# Side-chain replacements in an antibody Fv modelled against a Maribacter recombinase

## Sequences and site

Target, a Maribacter recombinase or possibly one domain of it: MNQKTLSVLFYLNKSKVNSKGVCPIKCRMTFNKRRKEFSTGEFIGSLEWNAKKQKTYSNTIANQQINLQLEIISVNIKKAYLQLQMLDVAFGVEKYLLNT

Starting antibody Fv: VH: QVQLVQSGAEVKKPGSSVKVSCKASGYFNILFELNWVRQAPGQGLEWIGQILLLVGSTNYNAKFQGRVTITVDKSTTTAYMELSSLRSEDTAVYFCAGGPFFIFEGSFAYWGQGTTVTVSS VL: DIQMTQSPSSLSASVGDRVTITCKASQDISDELAWYQQKPGKAPKFLIYYADSRFWGVPDRFSGSGSGTDFTLTISSLQPEDFATYFCQQGYRLPLTFGQGTKLEIK

Predicted starting complex, target first:
Amino acid sequence: MNQKTLSVLFYLNKSKVNSKGVCPIKCRMTFNKRRKEFSTGEFIGSLEWNAKKQKTYSNTIANQQINLQLEIISVNIKKAYLQLQMLDVAFGVEKYLLNT
Amino acid sequence: QVQLVQSGAEVKKPGSSVKVSCKASGYFNILFELNWVRQAPGQGLEWIGQILLLVGSTNYNAKFQGRVTITVDKSTTTAYMELSSLRSEDTAVYFCAGGPFFIFEGSFAYWGQGTTVTVSS
Amino acid sequence: DIQMTQSPSSLSASVGDRVTITCKASQDISDELAWYQQKPGKAPKFLIYYADSRFWGVPDRFSGSGSGTDFTLTISSLQPEDFATYFCQQGYRLPLTFGQGTKLEIK
């Protein structure tokens, strides 16, 4: 995995903005040159989204709770990435032993 | 270490609904993308839909759209597939299958043991 | 939807034989092709992902190849436990679809 990078991005799906100006927050994960995109289940108005920081402006409790959920998603993905690296090493040795 | 454990066999009448559970345990369980796949007696495999456990987002095969609902209980990392308006042709073994959404992408690395659903009058 | 067509639908072979099963996609799926082994009354077992990569613990007598639309699964020296039904599956586009299966029987 030393040539592989993990990228986790949060962005708005502005093509699905409703009449209230609320749109879904999407997550894009890039790993090993492949992309996976999914809805986070969170929604925010486009004016309340900080695209540079990839989170809501933390000016309300509701916006802070959204940012907490995005951080939980990011942390789970990053922890799994580290655990996968550890398993990949272990499975490499075990796989060799199983095949000999 | 990774296990997908499904609920037990069901016998149902036409027109009713069935709800099958699939609990993911082991490494990365909350990050699983779980798929539901069925196999009618003597037939091949048919994909029904999927759910990403972490966020609960779903995709369905259009053939089942309107009859199928897939949900998750994140606290137990358990997915549920509910199929309504059952017909005799829904008689099959229903599998949950998948793995962490970022490895083996598009493939079903781990499979549940299967749940037999029999629809008969 | 992407159709996956396997051939042959069945074949008979002896222990020690080399067998080849093919899978054809109705459109280009890059390398997004997986292979599974299924025995009666059991869930499928994962064999190959990304067309040519063996899943952990799969014996090296199993190999996959191909890209685009044409793919093969080869068993280089058939063992008694390899008699089963084999399925290919594309992971390129929803709905995910399977080949109809290839039943490998003892001769």
């Amino acid at each position: 995995m030393n040539q592989k990078t993990l990228s986790v991005l949060f962005y708005l799906n502005k093509s699905k903005v409703n009449s209230k100006g609320v749109c879904p927050i999407k997550c894009r994960m890039t790993f090993n040159k492949r992309r996976k995109e999914f809805s986070t289940g969170e929604f925010i108005g486009s004016l309340e989204w900080n695209a540079k920081k990839q989170k809501t402006y933390s000016n309300t409790i509701a916006n802070q709770q959204i940012n907490l959920q995005l951080e939980i998603i990011s942390v789970n993905i990053k922890k799994a990435y580290l655990q996968l690296q550890m398993l990949d090493v272990a499975f490499g040795v075990e796989k060799y032993l199983l095949n000999t | 270490q990774v296990q997908l454990v499904q609920s037990g066999a069901e016998v149902k009448k036409p027109g009713s609904s069935v709800k099958v559970s699939c609990k993911a345990s082991g490494y990365f369980n909350i990050l699983f993308e779980l798929n539901w796949v069925r196999q009618a007696p003597g037939q091949g495999l048919e994909w029904i839909g999927q759910i990403l456990l972490l966020v609960g987002s779903t995709n369905y095969n259009a053939k089942f759209q309107g009859r199928v609902t897939i949900t998750v209980d994140k606290s137990t990392t358990t997915a549920y597939m509910e199929l309504s308006s059952l017909r005799s042709e829904d008689t099959a073994v229903y599998f949950c299958a998948g793995g962490p959404f970022f490895i083996f992408e598009g493939s079903f690395a781990y499979w549940g043991q299967g749940t037999t659903v029999t629809v008969s009058s | 939807d992407i159709q996956m067509t396997q051939s042959p639908s069945s074949l008979s072979a002896s222990v020690g034989d080399r067998v080849t099963i093919t899978c054809k996609a109705s459109q280009d799926i890059s390398d997004e092709l997986a292979w599974y082994q299924q025995k009666p009354g059991k869930a499928p077992k994962f064999l190959i992902y990304y067309a040519d990569s063996r899943f952990w613990g799969v014996p090296d007598r199993f190999s996959g190849s191909g890209s685009g639309t044409d793919f093969t699964l080869t068993i280089s020296s058939l063992q008694p436990e390899d008699f089963a039904t084999y399925f290919c599956q594309q992971g390129y586009r929803l709905p995910l679809t399977f080949g109809q299966g290839t039943k490998l029987e003892i001769k």

Binder residues carry the prefix H: (heavy chain) or L: (light chain) and are numbered sequentially along each chain; target residues carry no prefix. All structures were modelled, so every effect on binding is a prediction rather than a measurement.

The site joined a largely nonpolar helical face (I73, N76, I77, A80, Q83, L84, L87) to a strand surface that mixed hydrophobic M29, F31 and F38 with basic R34 and K36. Initially CDR-H1 lay along the helix, CDR-H2 and CDR-H3 spanned both surfaces, and the light chain reached R34. Each step modified the incumbent, the best design up to that point.

## CDR-H2 and its surroundings

Step 1 made the replacements H:L54->F/L:Y50->P, and the predicted hold on the target was about as firm as the incumbent's. The pose differed, with the phenyl ring against N76, I77 and A80 where leucine had met I73 and N76. Proline only grazed R34, on which tyrosine had packed. The starting design remained the incumbent.

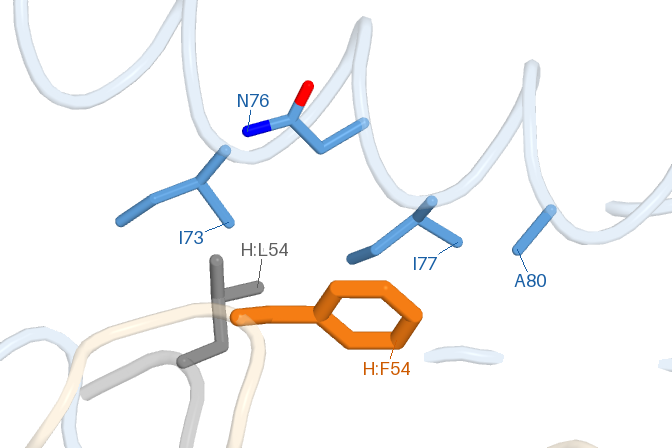
H:L54->F near I73, N76, I77 and A80, with the old side chain gray, the new one orange and target residues blue. Throughout, dashed lines are the polar contacts of just the one model drawn; the text goes by what most predictions agree on, which may be fewer bonds.

Adopting H:N29->F/H:L31->M/H:V55->T in step 2 was predicted to bring no real change in binding, and the variant was not kept. Methionine preserved leucine's contacts with N76, I77 and A80. Threonine, branched like valine, still met F38, T40 and I73. Neither residue at H:29 engaged the target steadily.

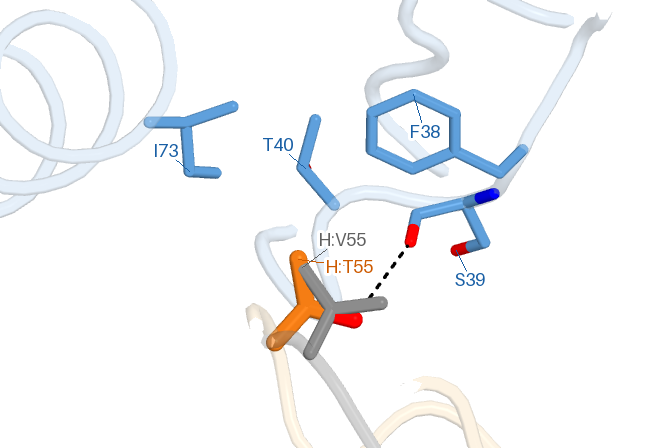
H:V55->T beside F38, S39, T40 and I73.

Following H:L52->W/L:D31->I in step 3, the Fv was expected to bind about as tightly as the incumbent, which stayed. Tryptophan extended leucine's F38 contact to M29 and K36, while isoleucine forfeited the salt bridge to R34. The pose shifted: H:N29 gained hydrogen bonds to Q83 and the A80 backbone, but H:F101 left F38 and H:V55 left I73. Gains and losses may have cancelled.

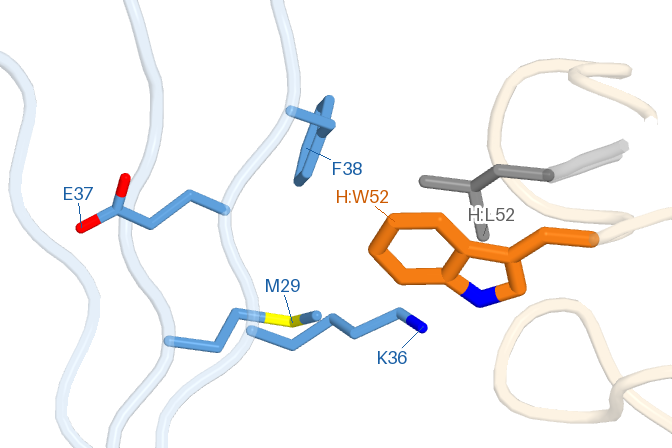
H:L52->W with M29, K36, E37 and F38.

## The nonpolar center

With H:F101->Y/H:I103->V/L:F55->Y in step 4, predicted binding suffered. H:F101 had packed among M29, K36, F38 and I77, H:I103 had touched L84, and L:F55 had lacked a steady partner. Burying a hydroxyl or shortening the isoleucine could have been costly, but the variant could not be placed reliably enough to tell.

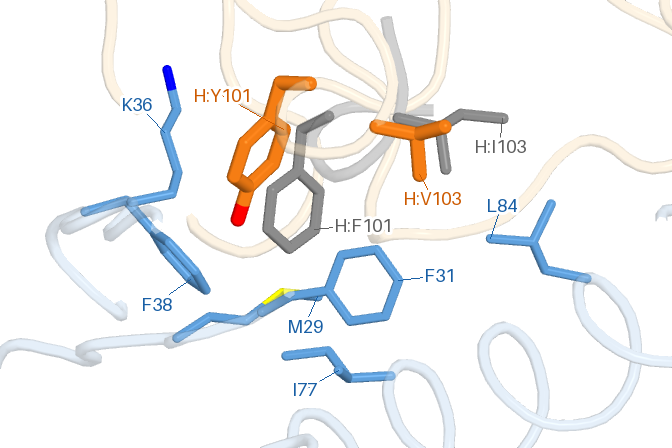
H:F101->Y/H:I103->V laid onto the earlier design's pose, near M29, F31, K36, F38, I77 and L84.

According to the prediction, step 5's H:L31->H/L:W56->Y variant bound worse than the incumbent. Its pose was uncertain. Leucine had rested on N76, I77 and A80, a patch probably ill suited to a polar ring, and tyrosine offered less surface than the tryptophan that had met F91.

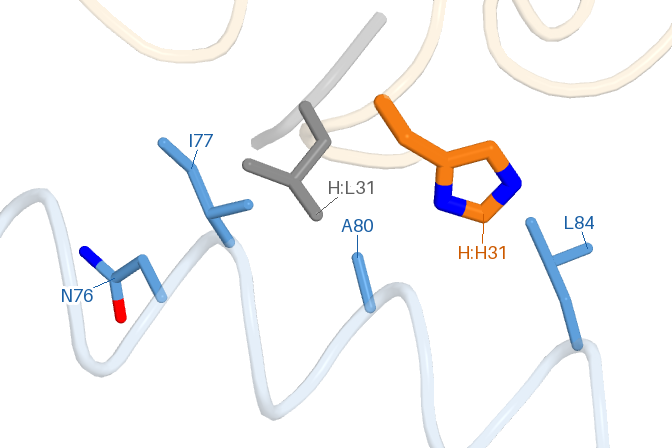
H:L31->H beside N76, I77, A80 and L84.

The expected effect of H:F28->Y/H:V55->T on affinity in step 6 was detrimental, and no dependable pose emerged. Since the threonine had been tolerated in step 2, suspicion fell on the tyrosine. It added a hydroxyl to a ring that had lain against A80, Q83, L84 and L87.

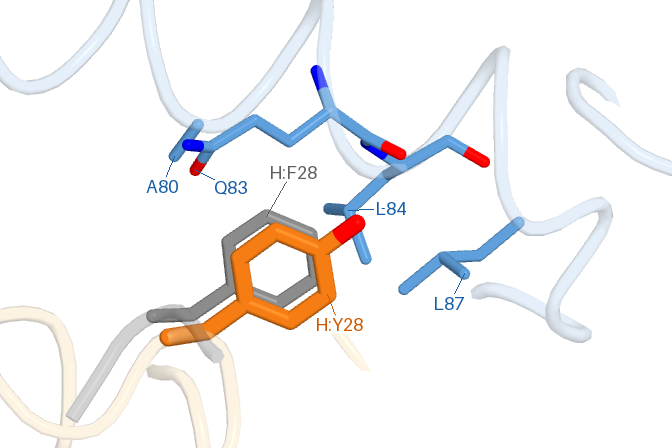
H:F28->Y with A80, Q83, L84 and L87.

Step 7 introduced H:L31->Y/H:F102->V/L:W56->M, and the modelled hold was looser than the incumbent's. The replacements put a bulky ring at the I77 and A80 patch and removed both the ring bridging M29, A80 and L84 and the one against F91. Without a trustworthy pose, their contributions remained unresolved.

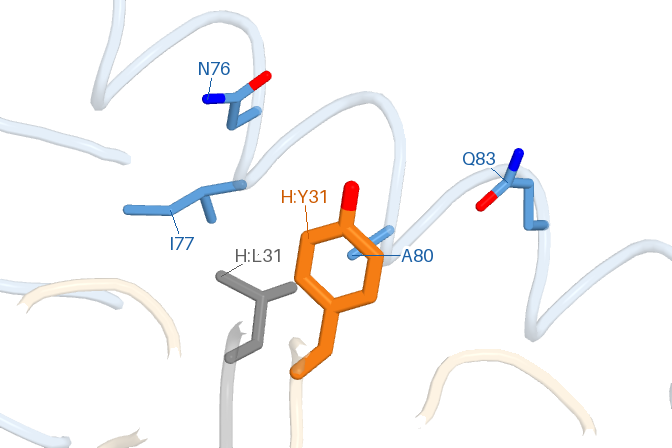
H:L31->Y near N76, I77, A80 and Q83.

## CDR-H1 and peripheral positions

Taking on H:I30->L/H:S107->Y in step 8 was predicted to improve binding, and this variant became the incumbent. H:30 only brushed N76 before and after, and H:107 had no steady partner. Elsewhere, H:Y27 gained packing on Q83, the H:F28 backbone hydrogen-bonded to Q83, and H:F101 reached E37, although H:E33 lost its salt bridge to K36. The benefit was presumably indirect, perhaps through the seating of the loops.

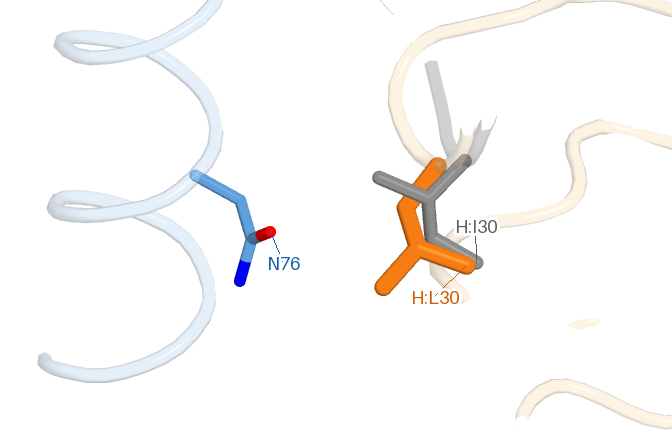
H:I30->L next to N76.

After H:L31->M/L:S53->E in step 9, the Fv was expected to bind more tightly, and both replacements were carried forward. Methionine kept I77 and A80 but exchanged N76 for M29, so that its flexible nonpolar chain linked helix and strand. L:53 made no steady contact in either form. The same methionine had accompanied no gain in step 2, so the background or the glutamate may have mattered.

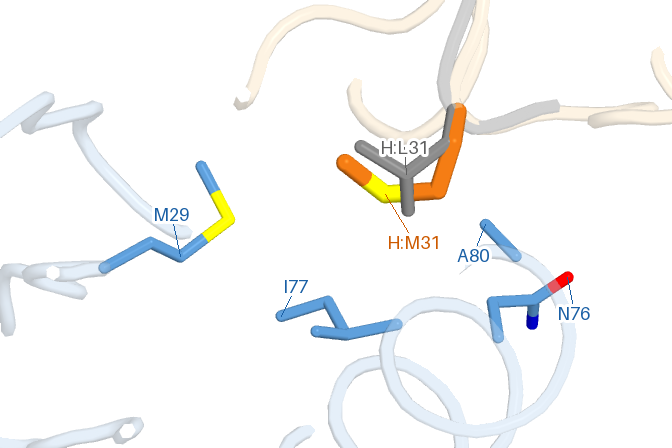
H:L31->M among M29, N76, I77 and A80.

## The strand surface and the flanks

In step 10, with H:F101->V/L:Y50->D, predicted binding suffered greatly. Of phenylalanine's partners M29, K36, E37 and F38, valine retained only K36. Aspartate formed a salt bridge to R34 in place of tyrosine's packing there and its hydrogen bond to K36. H:E33 regained its salt bridge, but H:F28 lost A80 and Q83. The added charge pairs apparently could not make up for lost aromatic packing.

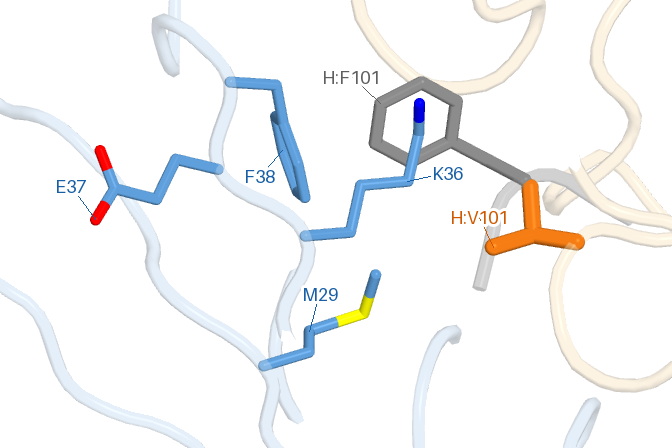
H:F101->V facing M29, K36, E37 and F38.

The H:L52->S/H:Y110->L/L:W56->G variant of step 11 was predicted to bind far worse and could not be positioned reliably. In the incumbent, H:L52 covered F38 and H:Y110 grazed L87, while L:W56 packed on L84, L87 and F91 and hydrogen-bonded to D88. Serine and glycine probably removed too much nonpolar surface from the two flanks.

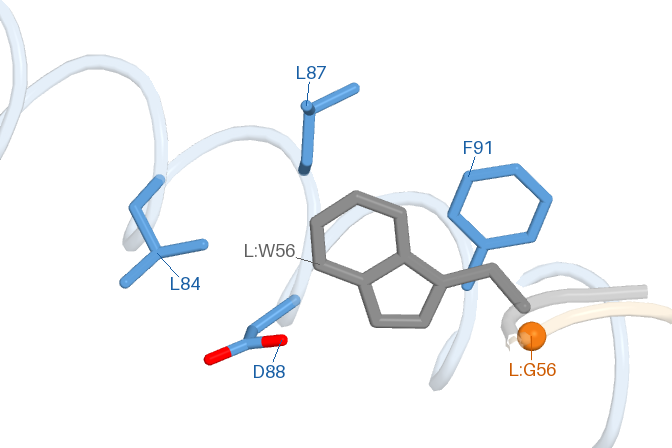
L:W56->G laid onto the earlier design's pose, near L84, L87, D88 and F91.

For H:N29->W/H:I103->V in step 12, the computed effect on affinity was strongly detrimental. Asparagine had skimmed K79, whereas tryptophan found no steady partner. Valine kept F31 and added L84, yet packing was lost between H:F28 and Q83, H:M31 and M29, and H:F102 and L6. The harm seemed to lie in disturbed neighbors more than at the replaced positions.

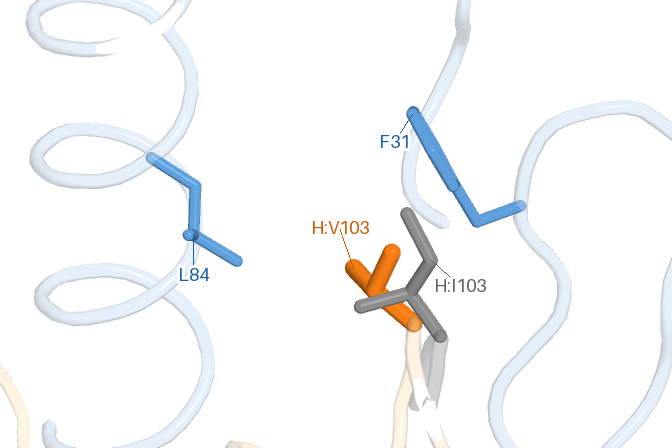
H:I103->V with F31 and L84.

With H:N29->W/H:V55->Y in step 13, the predicted hold was far looser than the incumbent's, and the pose was unresolved. Valine had fitted against F38 and T40, where similarly sized threonine had earlier been accommodated, so tyrosine may have been too large. However, the tryptophan shared with step 12 was an equally plausible cause.

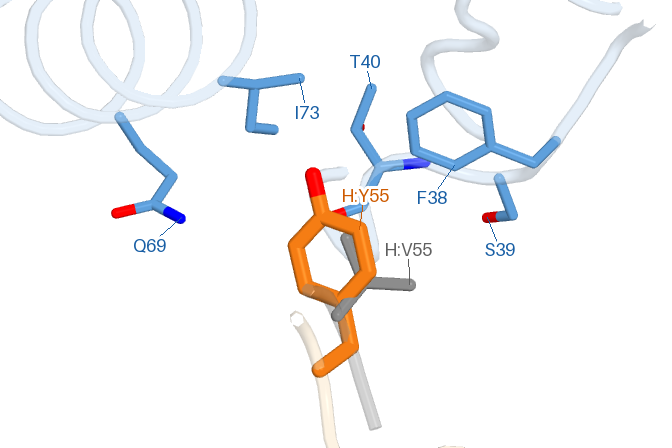
H:V55->Y near F38, S39, T40, Q69 and I73.

## The helix around Q83

Accepting H:F28->N/H:I103->V in step 14 was predicted to cause a large loss of binding. Asparagine merely skirted K79 and Q83, giving up phenylalanine's packing along the helix and its backbone hydrogen bond. Valine again met F31 and L84. H:N29 gained hydrogen bonds, but H:Y27 left L87, H:F101 left K36 and L:W56 left L84. Polar contacts appeared a poor substitute for the ring, although the valine may have contributed.

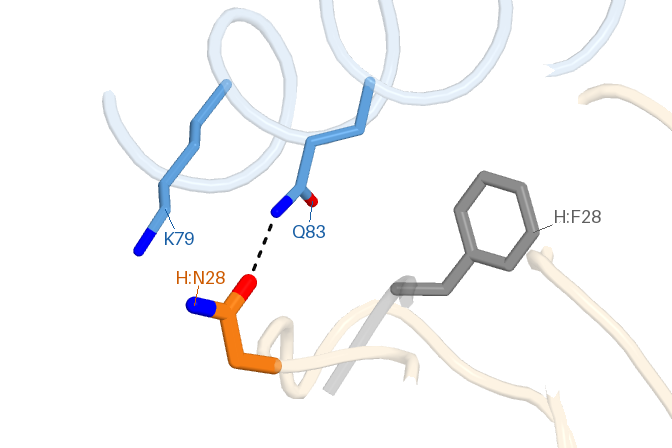
H:F28->N near K79 and Q83, with the old binder laid onto the new pose.

Following H:F28->Y/H:N29->F/H:Y107->T in step 15, the Fv was expected to bind much less tightly. Tyrosine kept A80 and the backbone bond to Q83, but hydrogen-bonded to N76 and left L84 and L87. H:29 and H:107 had no steady partners, and H:M31 lost M29. As suspected in step 6, the hydroxyl may have disfavored the ring's nonpolar seat, though it was never tested alone.

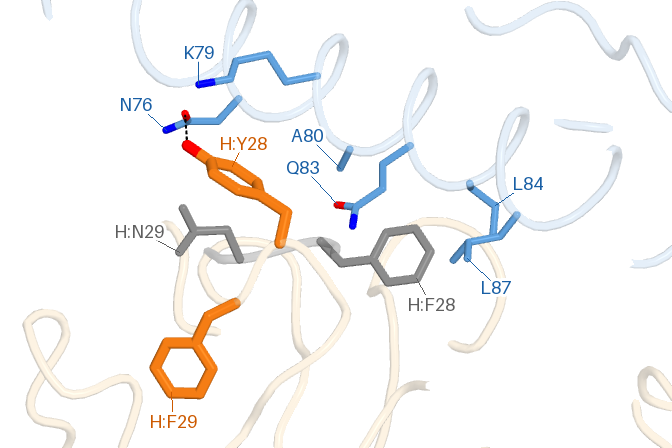
H:F28->Y/H:N29->F along N76, K79, A80, Q83, L84 and L87.

Under H:Y27->M/L:W56->E in step 16, predicted binding suffered. Methionine maintained tyrosine's packing on Q83 and L87, whereas glutamate lost all of tryptophan's contacts. The latter was the likelier cause, since a carboxylate is a poor match for L84, L87, F91 and the like-charged D88.

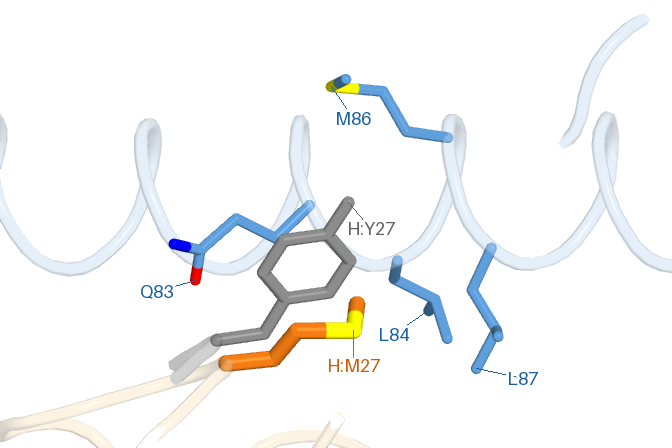
H:Y27->M beside Q83, L84, M86 and L87.

## CDR-H3 and the strand edge

According to the prediction, step 17's H:M31->N/H:F101->G variant bound far worse than the incumbent. No credible pose was found. Both original side chains had met M29, methionine from the helix side and phenylalanine alongside K36, E37 and F38. A short amide and a glycine probably left this junction poorly filled.

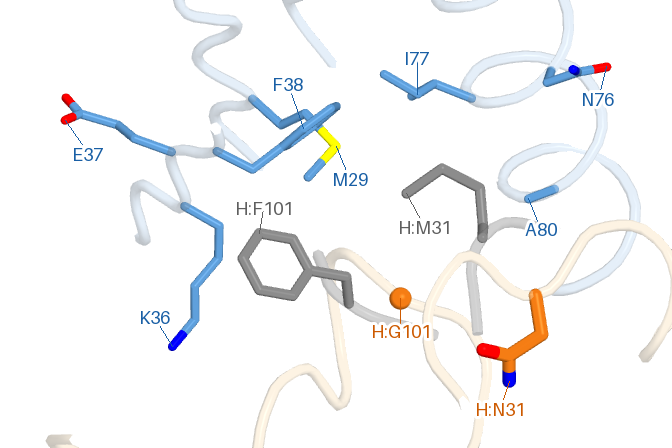
H:M31->N/H:F101->G near M29, K36, E37, F38, N76, I77 and A80.

The expected effect of H:S57->N/H:P100->V/H:E105->K on affinity in step 18 was beneficial, and all three were retained. Asparagine hydrogen-bonded to the S39 backbone, where serine had made no steady contact, and H:V55 regained I73. H:100 remained without a steady partner. Lysine still packed on K36 but gave up glutamate's salt bridge, while H:F102 lost L84 and L:W56 lost D88 and F91. The new backbone bond may have helped, but the contacts did not fully explain the gain.

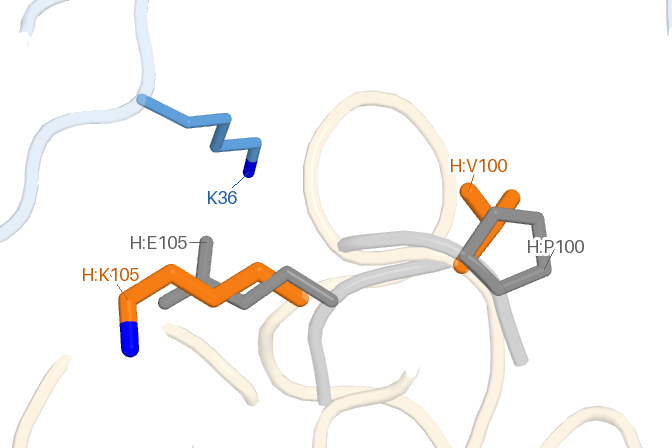
H:E105->K/H:P100->V, with K36 of the target.

## The resulting interface

The step 18 variant was the best overall, combining H:I30->L/H:L31->M/H:S57->N/H:P100->V/H:E105->K/H:S107->Y/L:S53->E. It was predicted to bind far better than the starting design, with moderate confidence in the modelled interface.

Final sequence: VH: QVQLVQSGAEVKKPGSSVKVSCKASGYFNLMFELNWVRQAPGQGLEWIGQILLLVGNTNYNAKFQGRVTITVDKSTTTAYMELSSLRSEDTAVYFCAGGVFFIFKGYFAYWGQGTTVTVSS VL: DIQMTQSPSSLSASVGDRVTITCKASQDISDELAWYQQKPGKAPKFLIYYADERFWGVPDRFSGSGSGTDFTLTISSLQPEDFATYFCQQGYRLPLTFGQGTKLEIK

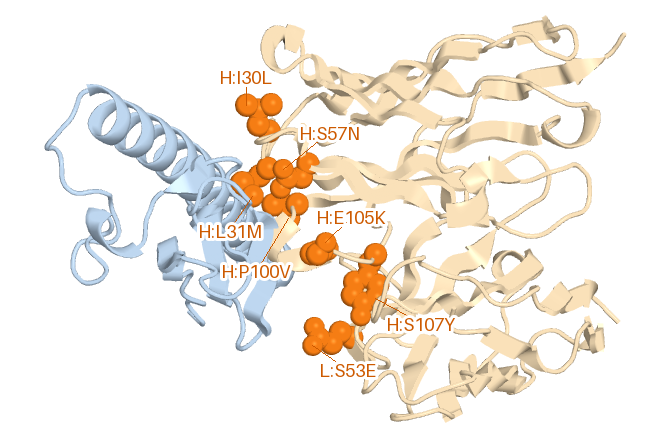
The final complex, with the target pale blue, the binder pale orange and side chains differing from the start as orange spheres.

The predictions favored nonpolar coverage of both helix and strands, although replacements always came in groups and individual roles remained inferences. On the helix, they favored phenylalanine at H:28 against A80, Q83, L84 and L87, with tryptophan at L:56 beside L84. At the junction around M29, they favored a flexible nonpolar residue at H:31, phenylalanines at H:101 and H:102, and isoleucine at H:103. Near F38, hydrophobic bulk at H:52 and a compact branched residue at H:55 were suitable, and asparagine at H:57 could reach the S39 backbone. L:D31 and L:Y50 served the basic edge at R34 and K36.

The predictions disfavored variants that shrank the central side chains, added hydroxyls to the rings at H:28 or H:101, put polar or aromatic residues at H:31, placed tryptophan at H:29 or replaced L:W56. Salt bridges to K36 appeared dispensable, and new polar contacts did not rescue variants that gave up the central aromatic packing.